# Replacements in a nanobody against a cupin family protein

A tryptophan on a β-strand, flanked in sequence by serines, is the most distinctive residue of this site on a quercetin dioxygenase-like cupin family protein from Actinomycetes. The binder is a 114-residue nanobody. All structures are computed, so every effect on binding is a prediction rather than a measurement.

Target sequence: MQKTSLTALARHELEHAQNSSSGRSAKTVFGGREHALRQTLIALREGVTMGDHESPGDATVHVLSGRIELTTADASWSGWNGDLIIVPDAIHNVRALEDSVLLLTVVKKA

Starting binder: QVQLVETGGGLVQPGGSLRLSCTASGFAFSKFTMTWYRQAPGKQRELVAVIDGITGDTNYTDSVRGRFTISRDNTKNMVYLQMNSLKPEDTAVYYCNVPAYNSWGQGTQVTVSS

Modelled complex:
Amino acid sequence: MQKTSLTALARHELEHAQNSSSGRSAKTVFGGREHALRQTLIALREGVTMGDHESPGDATVHVLSGRIELTTADASWSGWNGDLIIVPDAIHNVRALEDSVLLLTVVKKA
Amino acid sequence: QVQLVETGGGLVQPGGSLRLSCTASGFAFSKFTMTWYRQAPGKQRELVAVIDGITGDTNYTDSVRGRFTISRDNTKNMVYLQMNSLKPEDTAVYYCNVPAYNSWGQGTQVTVSS
């Protein structure tokens, strides 16, 4: 059995993002070719945008800390620490409104 | 062209109130999240309040929760920040922002001093 502290990983990845020229850092927490489920922890410095993306399947964003906004062509949704955002089936981006860490969960449908 | 213009700043005593306004143009205002940020002298800009575009849900940084209220009027393309129980620590330039377009107003000064 393996356990990962998302709290500890979030702190580490945010420090890495803060020292990165892109202002981003990401770590796959769970996944692989034999798994439909993928979970990636993503740290973003304030003002950094990740995207644009299309979702390859069902996806959620769990805001572990900070504040983010998910934006499509015609609307946006905000997420605060503790919020879960259901990713729309549309091209979108995510912008950090302050230093933020989020957990992206994707289930790829075959 | 996205344009944001803040008004309503001023000098106020501790415990006082101010209402900031932001007039927005150049985008489909009603569907987009609007925010207020502030920047105190010598500090980095910080998020203060958010009003969600689709749901209208609001949220605040901890230091202003219960004292500040963000609201919007979609018929006038306006965002407001009602600031009550003001403290010297609230002294800053306050900025309206549309995160989706990374667009900012020029700011309005709020000074809380006796």

Numbering is sequential along each chain and follows no antibody scheme. Initially, the binder's CDR1 and CDR2 loops lie along the target from D74 to W80, while CDR3 meets target E69, T71, R95 and L97. Each variant is made from, and compared with, the best binder so far, called the working design.

## A100->L

A100 in CDR3 rests against target T71, and its backbone hydrogen-bonds to target E69. In the prediction, A100->L seems to diminish affinity. The variant has no reliable pose; the larger side chain may be hard to accommodate in this version of the interface.

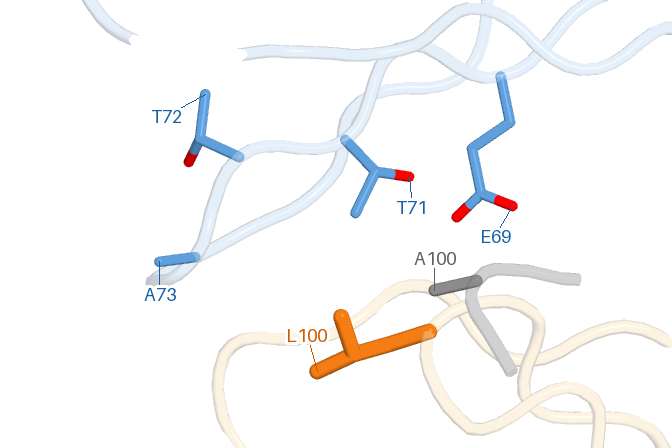
A100->L is shown near target E69 and T71, with the old side chain gray, the new one orange and target residues blue. Dashes in these pictures mark polar contacts in a single prediction; the text goes by what most predictions agree on, which may be fewer bonds.

## F32->M

F32 in CDR1 lies against target D74 and A75. After F32->M, the binder is expected to lose affinity relative to the working design. Its new contacts are uncertain, but flexible methionine may be a poor substitute for a flat ring.

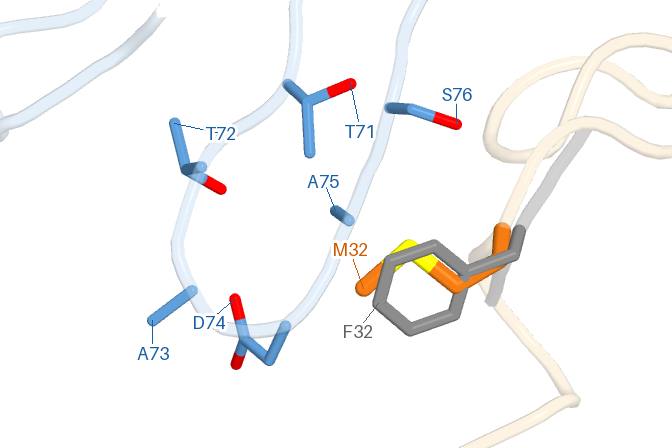
F32->M is shown with target D74, A75 and S76.

## T33->K

T33 in CDR1 touches target E69 and hydrogen-bonds to target S76 through both side chain and backbone. The predicted effect of T33->K is unfavorable for binding. No dependable pose emerges. Although lysine could complement the acidic target E69, it is plausibly too long for this position.

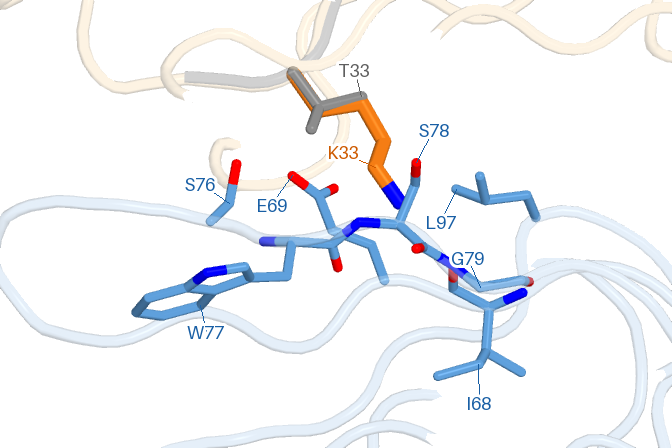
The T33->K variant is laid onto the earlier design's pose, near target E69, S76 and W77.

## D52->W

D52 in CDR2 contacts target W77 and hydrogen-bonds to the backbone and side chain of target S78. In the D52->W variant, modelled binding is weaker than in the working design. The placement is unresolved, but added bulk and loss of the hydrogen-bonding carboxylate are likely costs.

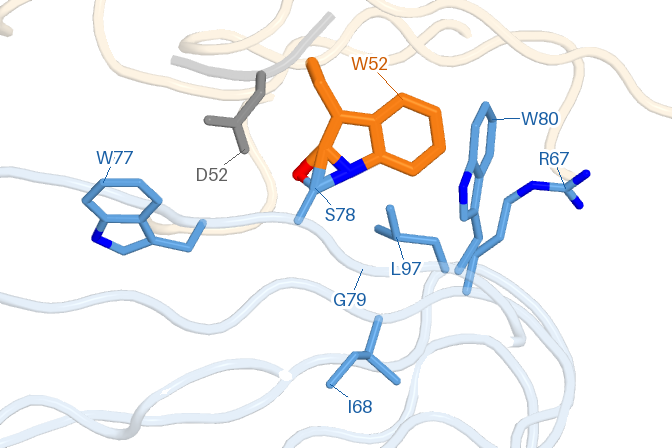
D52->W is shown with target W77, S78 and W80.

## F32->Y + N102->Q

Binder F32 touches target D74 and A75, while N102 in CDR3 leans on target R95. The predictions suggest that F32->Y + N102->Q probably makes no real difference to affinity, and the pair is not retained. Both new residues keep the old contacts, and Y32 adds a hydrogen bond to the backbone of target A73. These conservative replacements apparently preserve the fit without a net benefit.

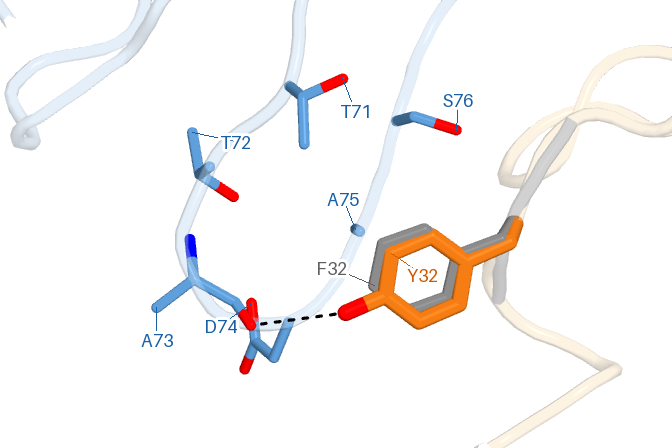
F32->Y is shown with target A73, D74 and A75.

## F32->I

This replacement puts a branched aliphatic side chain where the binder's ring meets target D74 and A75. Predicted binding under F32->I is impaired, and the binder cannot be placed with confidence. Together with the methionine result, this suggests that hydrophobicity alone is insufficient here.

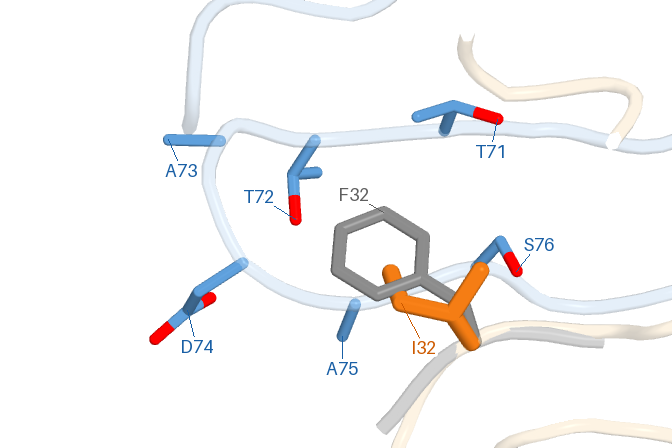
F32->I is shown beside target D74 and A75.

## K31->G

K31 in CDR1 touches target A75 and shares a backbone-to-backbone hydrogen bond with target S76. K31->G seems to diminish computed affinity. No clear pose is available, but glycine removes the side-chain packing and may loosen the backbone that pairs with the target strand.

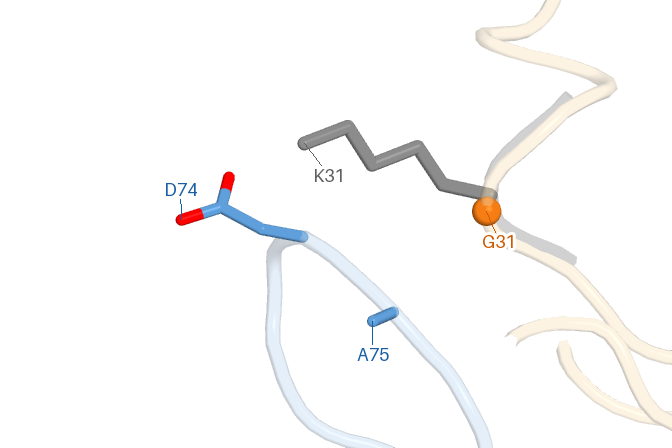
K31->G is shown with target D74 and A75.

## P99->V

P99 in CDR3 sits against target E69 and L97, with its backbone hydrogen-bonded to target R95. After P99->V, the binder is predicted to lose affinity. Valine's contacts are undetermined; the proline ring may hold the loop in a shape that suits this surface.

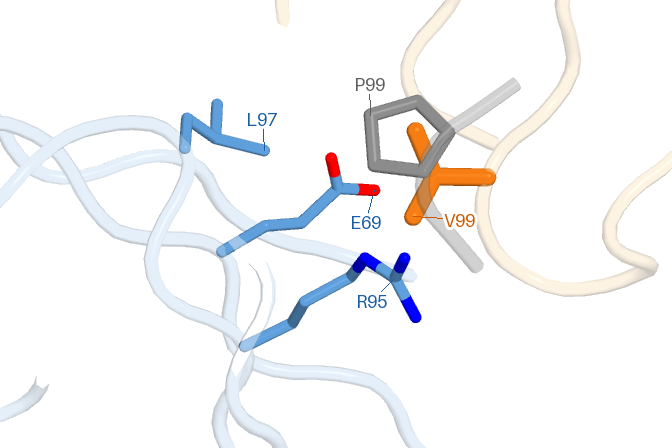
P99->V is shown with target E69, R95 and L97.

## T33->Y + D52->Y

Binder T33 and D52 hydrogen-bond to target S76 and S78, respectively, on either side of target W77. The computed effect of T33->Y + D52->Y is unfavorable for binding. The pose is unreliable. Large rings may crowd the strand, although neither replacement can be blamed individually.

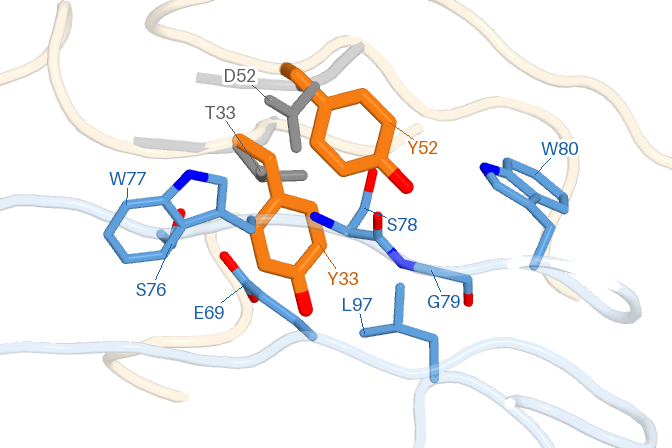
The T33->Y + D52->Y variant is laid onto the earlier design's pose, near target S76, W77 and S78.

## F32->H + N102->D

Binder F32 contacts target D74 and A75, and binder N102 contacts target R95. In the F32->H + N102->D variant, predicted binding is weaker than in the working design. No trustworthy pose shows whether aspartate pairs with the target arginine, and the loss cannot be assigned to either replacement.

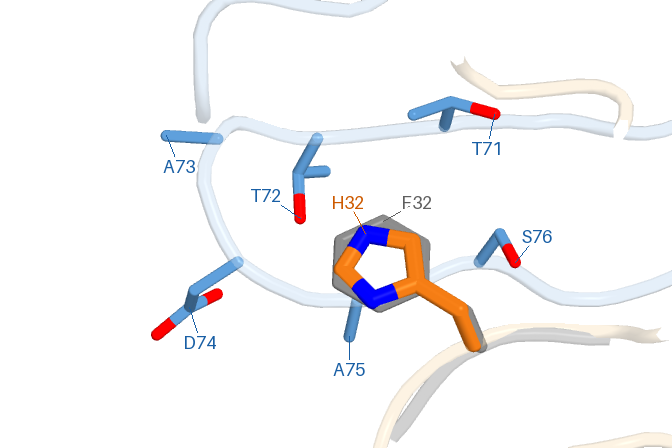
F32->H is shown with target A73, D74 and A75.

## I54->V

I54 in CDR2 lies across target A75 and W77. I54->V probably makes no real difference to modelled affinity, so the working design keeps isoleucine. V54 retains the target W77 contact, loses target A75 and forms a backbone-to-backbone hydrogen bond with target S76. Binder T33 also gains a hydrogen bond to target E69. These gains may offset the reduced packing.

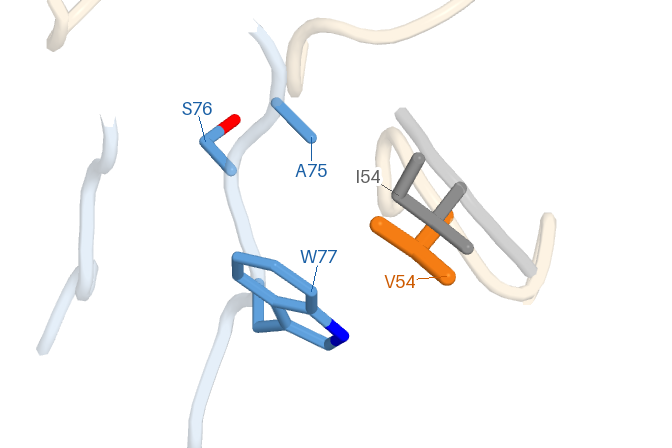
I54->V is shown with target A75, S76 and W77.

## D52->E + G53->F

In CDR2, D52 hydrogen-bonds to target S78, and G53 only grazes target S76. Binding under D52->E + G53->F is predicted to be impaired. The geometry is uncertain: the longer acid could miss the serine, the added ring could clash with the strand, or both.

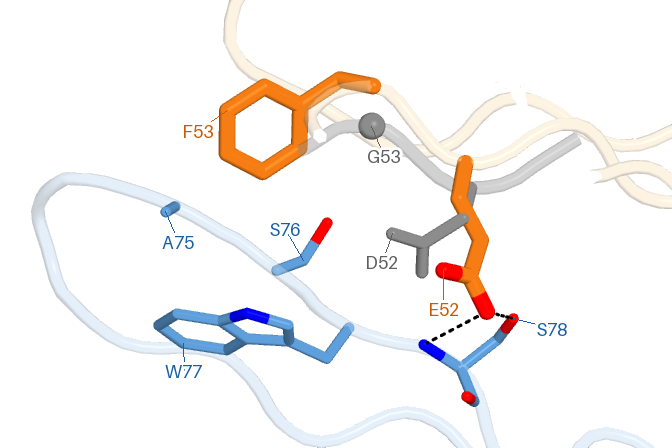
D52->E + G53->F is shown with target S76, W77 and S78.

## N102->W

N102 in CDR3 touches target R95. N102->W seems to enhance predicted affinity greatly, and this variant becomes the working design. W102 keeps the contact with target R95 and extends to target E46 and G47. The broad indole ring probably covers surface that asparagine cannot reach, and aromatic rings generally pack well against arginine.

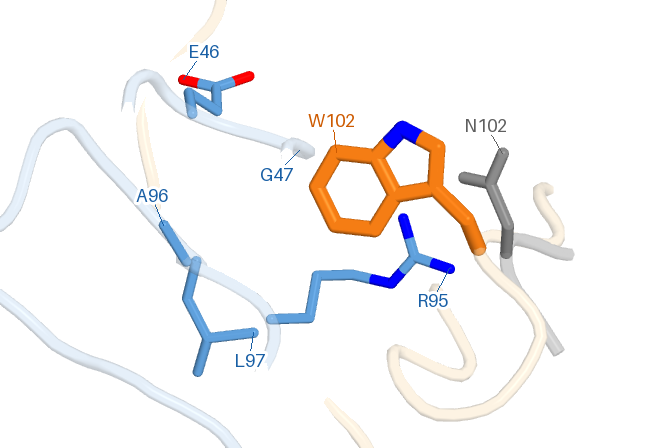
N102->W is shown with target E46, G47 and R95.

## T33->H

In the working design, which now carries W102, T33 hydrogen-bonds to target E69 and S76. After T33->H, the binder is expected to show a large loss in affinity. No convincing pose results. As with lysine and tyrosine, the side chain may be too large to sit so close to the strand.

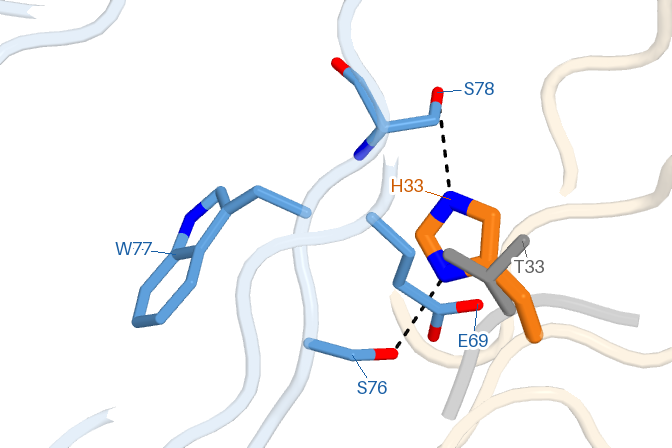
T33->H is shown with target E69, S76 and S78.

## F32->I + Y101->L

Binder F32 now rests on target A75, while Y101 in CDR3 makes only marginal contact with target R95. The modelled effect of F32->I + Y101->L is strongly unfavorable for binding. The new contacts are unresolved. Isoleucine probably contributes, given its earlier result alone, but the share due to leucine is unknown.

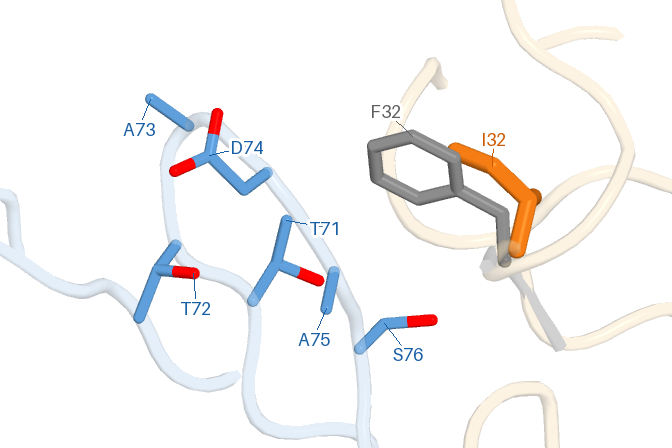
F32->I is shown near target D74 and A75, with the variant laid onto the earlier design's pose.

## F32->H + T33->V

In CDR1, F32 touches target A75, and T33 hydrogen-bonds to target E69 and S76. In the F32->H + T33->V variant, predicted binding is stronger than in the working design, and both replacements are carried forward.

H32 contacts target D74 and A75 and hydrogen-bonds to the backbone of that aspartate. V33 gives up the hydroxyl hydrogen bonds, keeps its backbone bond to target S76, and fits against target E69, S76, W77 and S78. Elsewhere, binder V50 gains contact with target L97, and binder I54 loses target A75. Valine plausibly fits because it is close to threonine in size, while histidine offers a ring with a hydrogen-bond donor. Neither is tested alone, so the credit belongs to the pair.

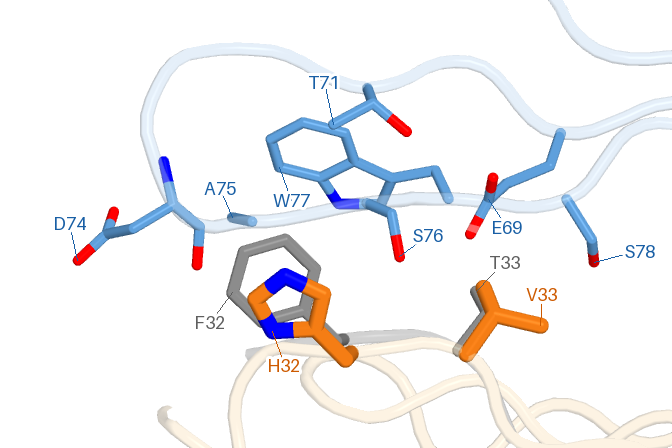
F32->H + T33->V is shown with target E69, D74, A75 and S76.

## D57->E + A100->L

D57 in CDR2 has no persistent target contact, and the backbone of binder A100 hydrogen-bonds to target E69. D57->E + A100->L probably leaves computed affinity about the same, and the pair is not adopted. E57 also lacks a stable contact, while L100 keeps the backbone bond and touches target T71. Leucine's earlier penalty may depend on the surrounding sequence; the contacts do not explain the difference.

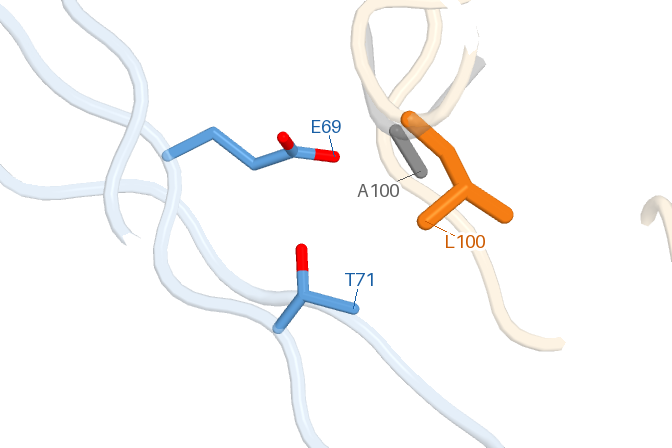
A100->L is shown with target E69 and T71.

## F32->H + T33->V + N102->W

The best design overall carries these three replacements. It is predicted to bind far better than the starting binder, with moderate confidence in the modelled interface.

Final binder: QVQLVETGGGLVQPGGSLRLSCTASGFAFSKHVMTWYRQAPGKQRELVAVIDGITGDTNYTDSVRGRFTISRDNTKNMVYLQMNSLKPEDTAVYYCNVPAYWSWGQGTQVTVSS

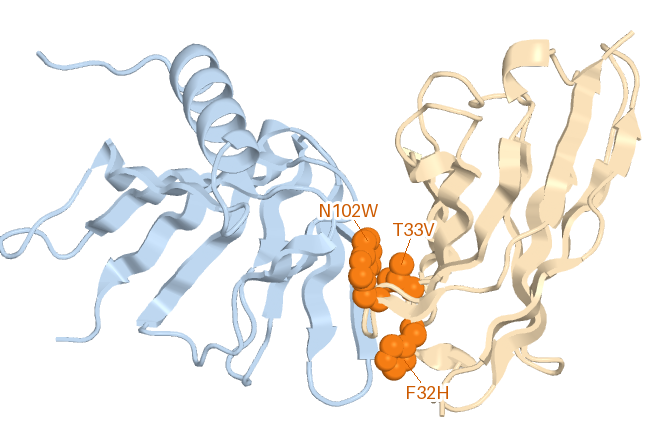
The whole final complex is shown with the target pale blue, the binder pale orange, and the side chains from F32->H + T33->V + N102->W as orange spheres.

For this target, the predictions favor tryptophan at binder position 102, spanning target E46, G47 and R95. Along the stretch from target D74 to S78, they favor a ring at binder position 32 and a compact, β-branched residue at 33, with histidine plus valine the best pairing tried.

They also favor keeping binder K31, which in the final model forms a salt bridge with target D74, along with binder D52 for hydrogen bonding to target S78 and binder P99 against target E69 and L97. Binder position 54 accepts isoleucine or valine beside target W77. Framework Y37 hydrogen-bonds to the backbone of target L97 and framework R45 pairs with target E46, although neither is varied.

The predictions argue against long or bulky side chains at binder positions 33 and 52, methionine or isoleucine at 32, glycine at 31 and valine at 99.